Nanobody variants against the S4 domain of a Bacillus tyrosine–tRNA ligase

A loop phenylalanine, with an aspartate next in sequence, marked the site examined on the S4 RNA-binding domain of tyrosine–tRNA ligase 2 from Bacillus thuringiensis subsp. konkukian. The binder was a 126-residue nanobody.

Target sequence: KNIVEWLVDLGIEPSRRQAREDINNGAISMNGEKVTDVGTDVTVENSFDGRFIIIRKGKKNYSLVKL

Starting nanobody: QVQLVESGGALVQPGGSLRLSCAASGFTSKNYVMRWYRQAPGKEREWVAAITSIGGHTTYEDSVKGRFTISRDDARNTVYLQMNSLKPEDTAVYYCAAEEFLVDESLGSVTAYDHWGQGTQVTVSS

Predicted structure:
Amino acid sequence: KNIVEWLVDLGIEPSRRQAREDINNGAISMNGEKVTDVGTDVTVENSFDGRFIIIRKGKKNYSLVKL
Amino acid sequence: QVQLVESGGALVQPGGSLRLSCAASGFTSKNYVMRWYRQAPGKEREWVAAITSIGGHTTYEDSVKGRFTISRDDARNTVYLQMNSLKPEDTAVYYCAAEEFLVDESLGSVTAYDHWGQGTQVTVSS
Repeated sequence: KNIVEWLVDLGIEPSRRQAREDINNGAISMNGEKVTDVGTDVTVENSFDGRFIIIRKGKKNYSLVKL
Repeated sequence: QVQLVESGGALVQPGGSLRLSCAASGFTSKNYVMRWYRQAPGKEREWVAAITSIGGHTTYEDSVKGRFTISRDDARNTVYLQMNSLKPEDTAVYYCAAEEFLVDESLGSVTAYDHWGQGTQVTVSS
């Protein structure tokens, strides 16, 4: 699933436009790695510890996504 | 409490190699990212490299790709930065840092903590 769609589906981002803006501004990280490409697909291989993905928005806004 | 202790900083000639070590202890979570940063005199601290605690996924700042390698020895709880083809521009204090994620799966929550070492000086000079 595309990262933009995924963030919106999870409620982490309010819209696709806002999600793209936040990714392009470097505000989104997955398991401690910055996401730089709005075309990124999220797969099970992105999981941290094999069971979940930790999303950071900005400096201190963390969300836990269980797989 | 988490402790990160860097070692291995030295004076080396341009073109030389050096391996930095970061001995880590006290993590309460298995989910963390270890990073190296550096700060040259008069400059902002900059990120250099990172390695995840699980999976061992590595990433590098563009100017060090192909020259620096981050690695991990789980038996010793130590992260290394192998620095090859050193240039005067690599002169800096190198810091080991960790972003530790404390996950509560039952509540579906995560808290992150940042930990820093004291730094080790690398000087590349003829």

All structures and binding effects described here were computed, and none was tested by experiment. Numbering runs sequentially along each chain and follows no antibody scheme. Each step made replacements in the template, the best nanobody up to that point.

Step 1. Ile54→Tyr changed a CDR2 residue that only grazed target Asp49. Predicted binding was about the same, and the template was kept. The tyrosine lay against target Phe48 and Asp49, but this extra contact brought no evident benefit.

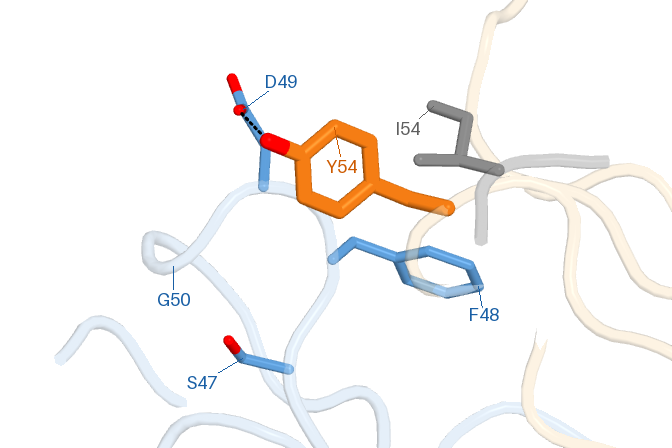
Ile54→Tyr, with the old side chain gray, the new one orange, and target residues, including Phe48 and Asp49, blue. The close-ups each come from a single predicted structure, whose polar contacts are dashed; the text counts only contacts that most of the models share.

Step 2. Ala112→Tyr enlarged a CDR3 residue that rested on target Tyr62. The variant was predicted to bind far worse and was dropped. It could not be placed reliably on the target, possibly because a space suited to a methyl group could not hold a ring.

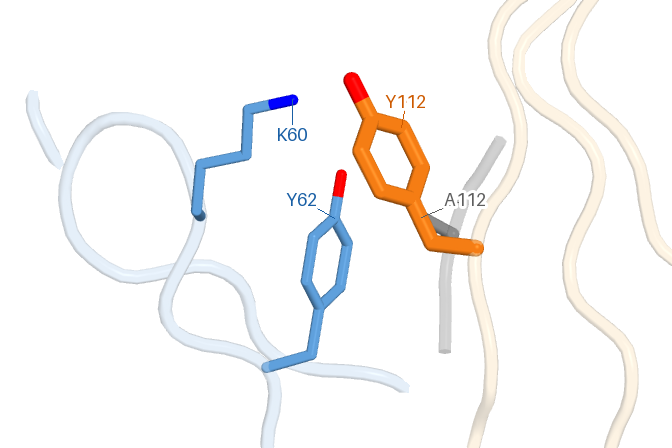
Ala112→Tyr beside target Lys60 and Tyr62.

Step 3. Ser109→Thr added a methyl group to a CDR3 residue in marginal contact with target Leu64. The prediction hardly moved, so serine stayed. Threonine touched Leu64 just as lightly, consistent with a position at the rim of the interface.

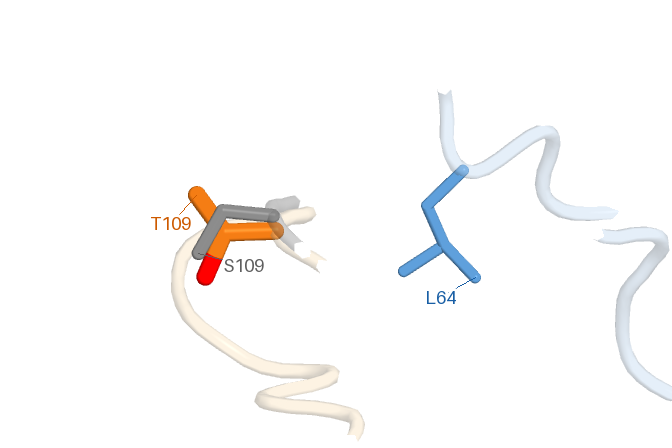
Ser109→Thr near target Leu64.

Step 4. Val103→Ser replaced a CDR3 side chain that sat against target Phe52 and Leu64. This nanobody was predicted to bind worse, and valine was retained. No dependable model of the complex emerged, but a small, polar serine would probably cover these hydrophobic residues poorly.

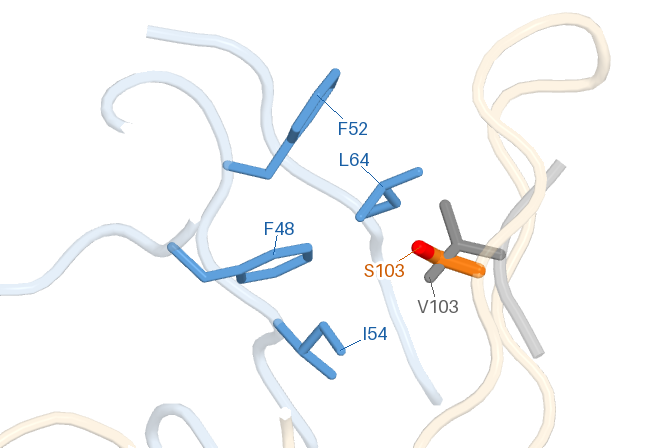
Val103→Ser with target Phe48, Phe52, Ile54 and Leu64.

Step 5. Asn31→Tyr altered a CDR1 residue lying against target Phe48 and Phe52. The variant was predicted to bind better and became the template. Tyrosine met the same phenylalanines, and its broad aromatic face probably suited them more than a small polar amide had.

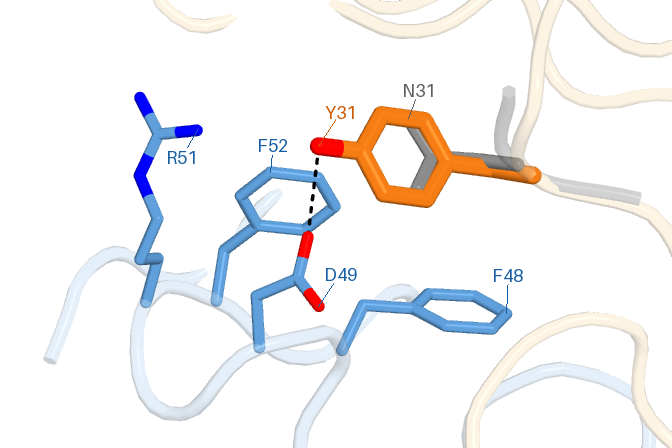
Asn31→Tyr among target Phe48, Asp49, Arg51 and Phe52.

Step 6. Arg35→Ser and Ile54→Thr were made together. In CDR1, Arg35 had hydrogen-bonded to the backbone of target Gly32 while lying close to target Arg56, and binder Ile54 had leaned on target Phe48. Better binding was predicted, and both replacements were carried forward. Ser35 had no stable target contact, whereas Thr54 touched Phe48 and Asp49. Elsewhere, binder Thr59 gained a hydrogen bond to target Glu33, and binder Phe101 gained contact with target Gly32. Relief of repulsion between the arginines was a plausible cause, although neither replacement was tested alone.

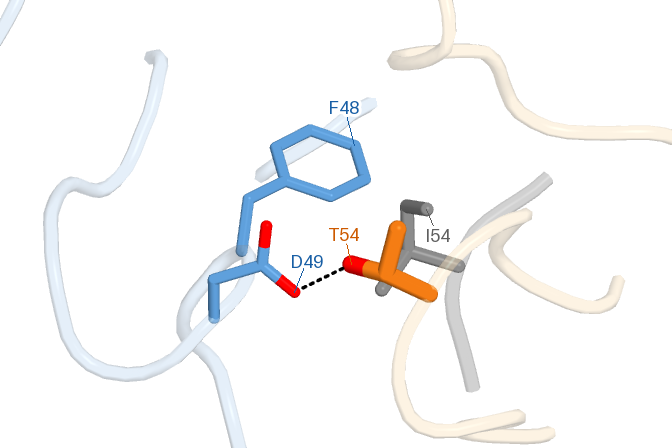
Ile54→Thr beside target Phe48 and Asp49.

Step 7. Ser109→Arg put a long, positive side chain where serine had brushed target Leu64. The variant was predicted to bind about as well as the template and was not adopted. Arginine found no lasting partner on the target, again suggesting a peripheral position.

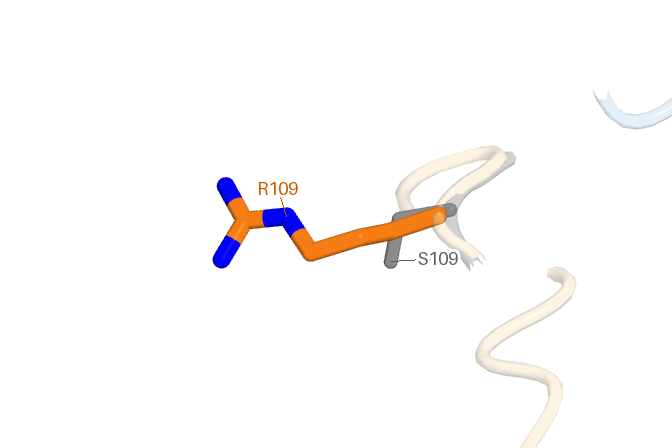
Ser109→Arg, with no target residue near enough to be drawn.

Step 8. Phe101→His changed the CDR3 residue nestled among target Asn31, Gly32, Phe48, Ile54 and Tyr62. Predicted binding was far worse, so phenylalanine remained. Histidine reached only target Asn31 and Ile54. Its smaller, more polar ring apparently failed to fill this largely nonpolar space.

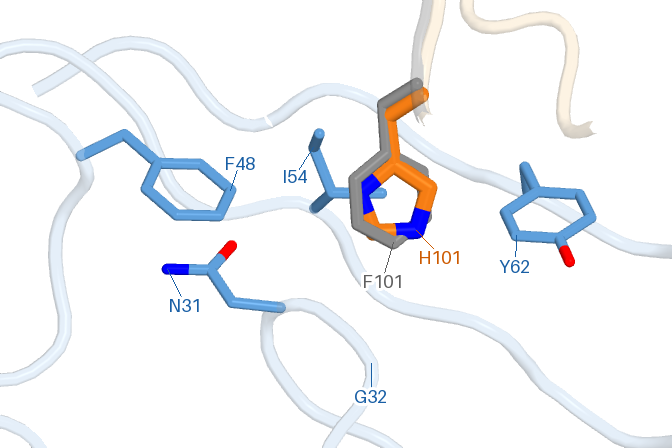
Phe101→His among target Asn31, Gly32, Phe48, Ile54 and Tyr62.

Step 9. Val33→Thr exchanged a methyl for a hydroxyl in a CDR1 residue that contacted target Gly32. Predicted to bind better, this variant became the template. Threonine kept that contact and added a hydrogen bond to the backbone of target Asn31. The gain probably came from supplying a polar partner with little change in shape.

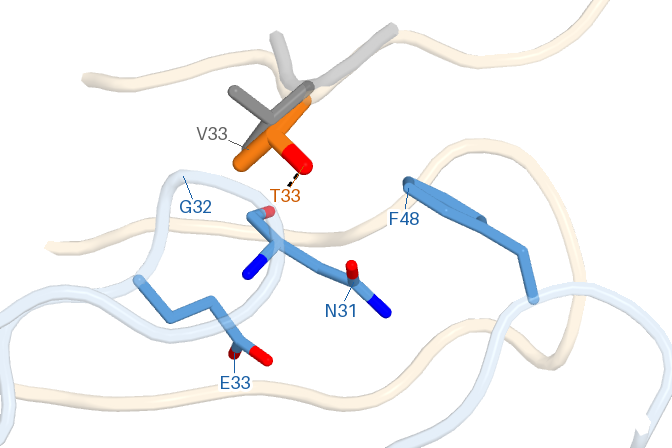
Val33→Thr with target Asn31, Gly32, Glu33 and Phe48.

Step 10. Glu105→Asp shortened a CDR3 residue that formed a salt bridge with target Arg51, touched target Phe52 and made a backbone hydrogen bond to target Lys66. Predicted binding was essentially unchanged, and glutamate was kept. Aspartate preserved the backbone bond and formed salt bridges with both Arg51 and Lys66, but left Phe52. Binder Tyr31 gained a hydrogen bond to target Arg51, while binder Val110 lost contact with target Leu64. The polar gains may have balanced the lost packing.

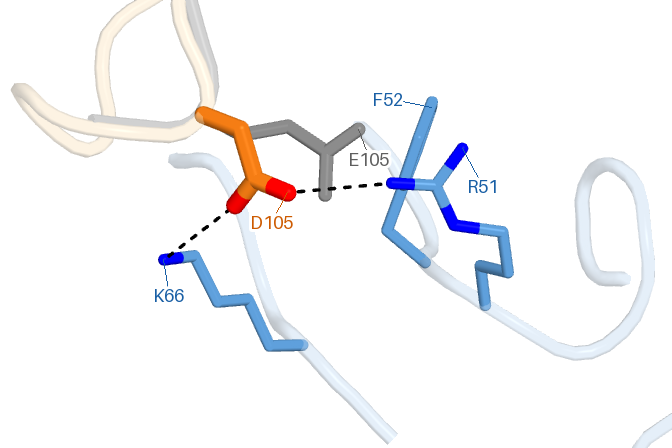
Glu105→Asp beside target Arg51, Phe52 and Lys66.

Step 11. Ser53→Pro replaced a CDR2 residue that skimmed target Phe48. The nanobody was predicted to bind far worse and was set aside. Its position on the target was uncertain. Since serine had made so little contact, proline may have acted by distorting the loop backbone.

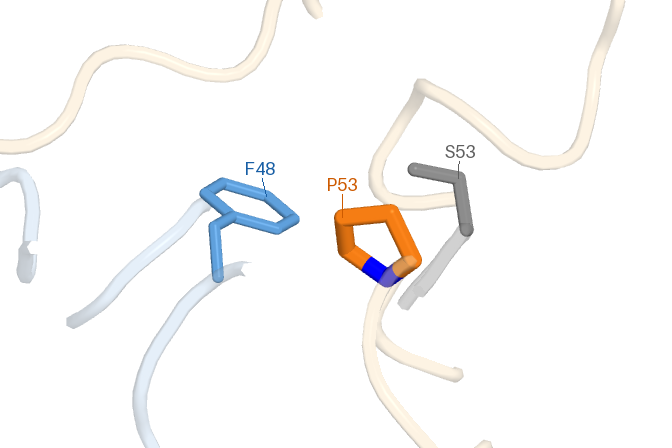
Ser53→Pro near target Phe48, with the variant laid onto the template's pose.

Step 12. Thr54→Arg changed a CDR2 residue that touched target Phe48 and Asp49 and, in this template, hydrogen-bonded to the Asp49 backbone. The variant was predicted to bind better and took over as the template. Arginine lay along the same residues and formed a salt bridge with Asp49, which lost its salt bridge to binder Lys30. Binder Phe101 also gained contact with target Tyr62. A long aliphatic stem with a positive tip probably matched this aromatic and acidic pair, offering a charge that tyrosine and threonine lacked.

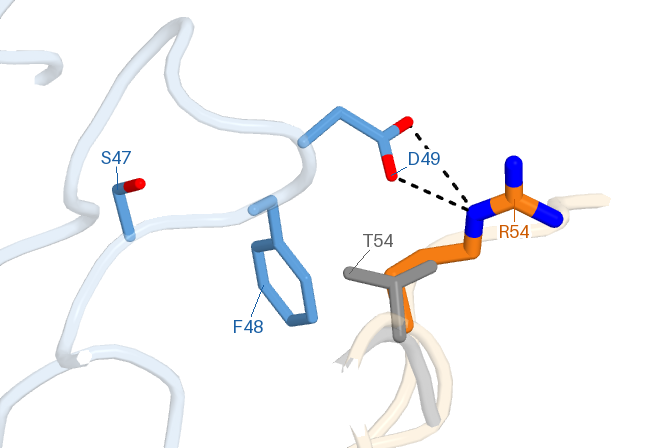
Thr54→Arg with target Ser47, Phe48 and Asp49.

Step 13. Thr33→His and Ala50→Asp were introduced together. Binder Thr33 had contacted target Gly32 and bonded to the backbone of target Asn31, while Ala50 in CDR2 had scarcely reached target Glu33. Far worse binding was predicted, and neither replacement was kept. His33 bonded instead to the Gly32 backbone and pressed against Gly32 and Glu33. Asp50 also met Glu33, which lost its packing and a hydrogen bond with binder Thr59. Crowding by histidine or repulsion between the carboxylates could have been responsible, but their effects could not be separated.

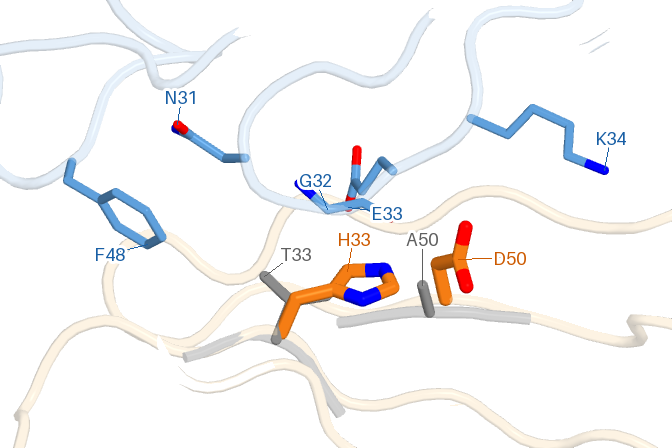
Thr33→His and Ala50→Asp with target Asn31, Gly32, Glu33, Lys34 and Phe48.

Step 14. Phe101→Ser removed the ring that contacted target Asn31, Gly32, Phe48, Ile54 and Tyr62. This variant was predicted to bind far worse, leaving the template unchanged. No reliable bound arrangement was obtained. Together with the histidine result, this suggested that the position needed a large hydrophobic side chain.

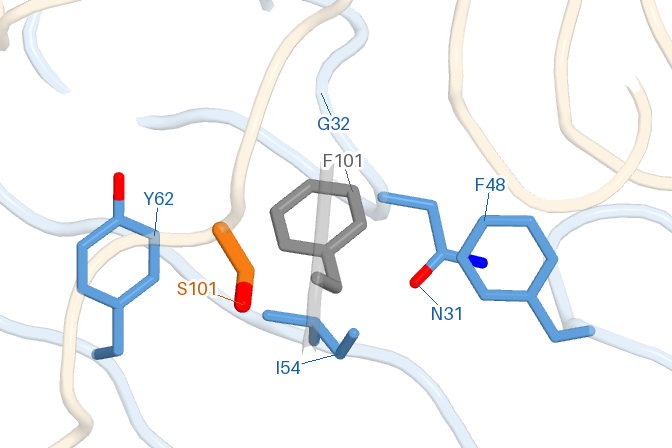
Phe101→Ser laid onto the template's pose, with target Asn31, Gly32, Phe48, Ile54 and Tyr62.

Step 15. Thr52→His enlarged a CDR2 residue resting against target Glu33. The prediction was for far worse binding, so threonine stayed. Histidine touched target Asn31, Glu33 and Phe48 and hydrogen-bonded to Glu33. However, binder His57 lost its packing against Glu33, and binder Thr59 lost its backbone and side-chain hydrogen bonds to it. The ring seemed to make its own contacts at the expense of a more valuable network.

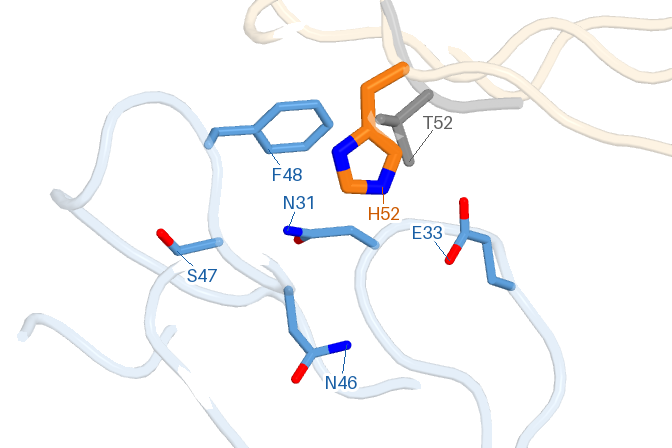
Thr52→His among target Asn31, Glu33, Asn46, Ser47 and Phe48.

Step 16. Ser53→Thr added a branch to the CDR2 serine in glancing contact with target Phe48. The variant was predicted to bind worse and was not retained. Threonine touched Phe48 just as faintly, so the contacts did not explain the loss.

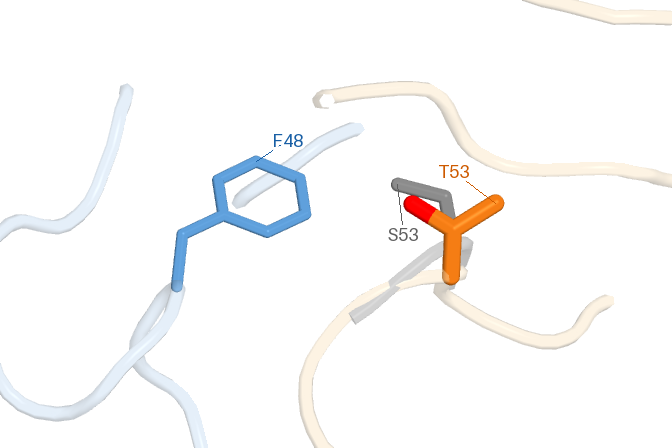
Ser53→Thr near target Phe48.

The best design overall was the template from step 12. It differed from the starting nanobody by Asn31→Tyr, Val33→Thr, Arg35→Ser and Ile54→Arg, and was predicted to bind far better, with a confidently modelled interface.

Final nanobody: QVQLVESGGALVQPGGSLRLSCAASGFTSKYYTMSWYRQAPGKEREWVAAITSRGGHTTYEDSVKGRFTISRDDARNTVYLQMNSLKPEDTAVYYCAAEEFLVDESLGSVTAYDHWGQGTQVTVSS

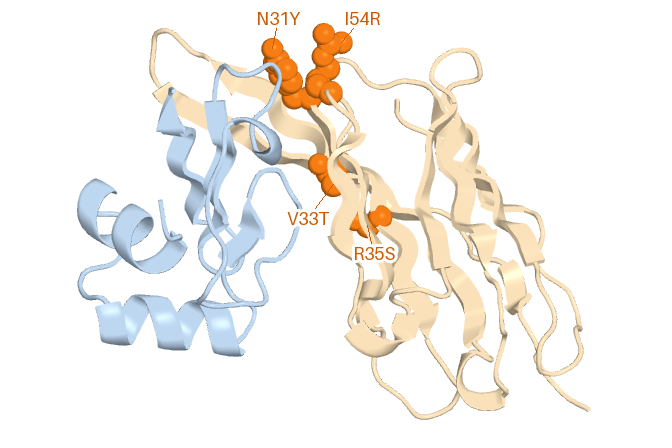
The final complex, with the target pale blue, the nanobody pale orange, and side chains that differ from the start as orange spheres.

The predictions favored a hydrophobic CDR3 core, with binder Phe101, Val103 and Val110 covering target Phe48, Phe52, Ile54, Tyr62 and Leu64, and a small Ala112 beside Tyr62. In CDR1, they favored an aromatic residue at 31 against the target phenylalanines and a compact hydroxyl side chain at 33 against the target backbone. Complementary charges surrounded this core: binder Arg54 paired with target Asp49, either acid at binder 105 with target Arg51, and binder Glu99, which was never varied, with target Arg56. Binder Thr52, His57 and Thr59 held target Glu33, while binder position 109 tolerated both replacements tried.

In the nanobody, the predictions disfavored smaller, more polar residues at 101 and 103, rings at 52 and 112, and proline or threonine at 53. Paired replacements suggested, less firmly, avoiding bulk at 33, an acid at 50 beside target Glu33, and a positive charge at 35 near target Arg56.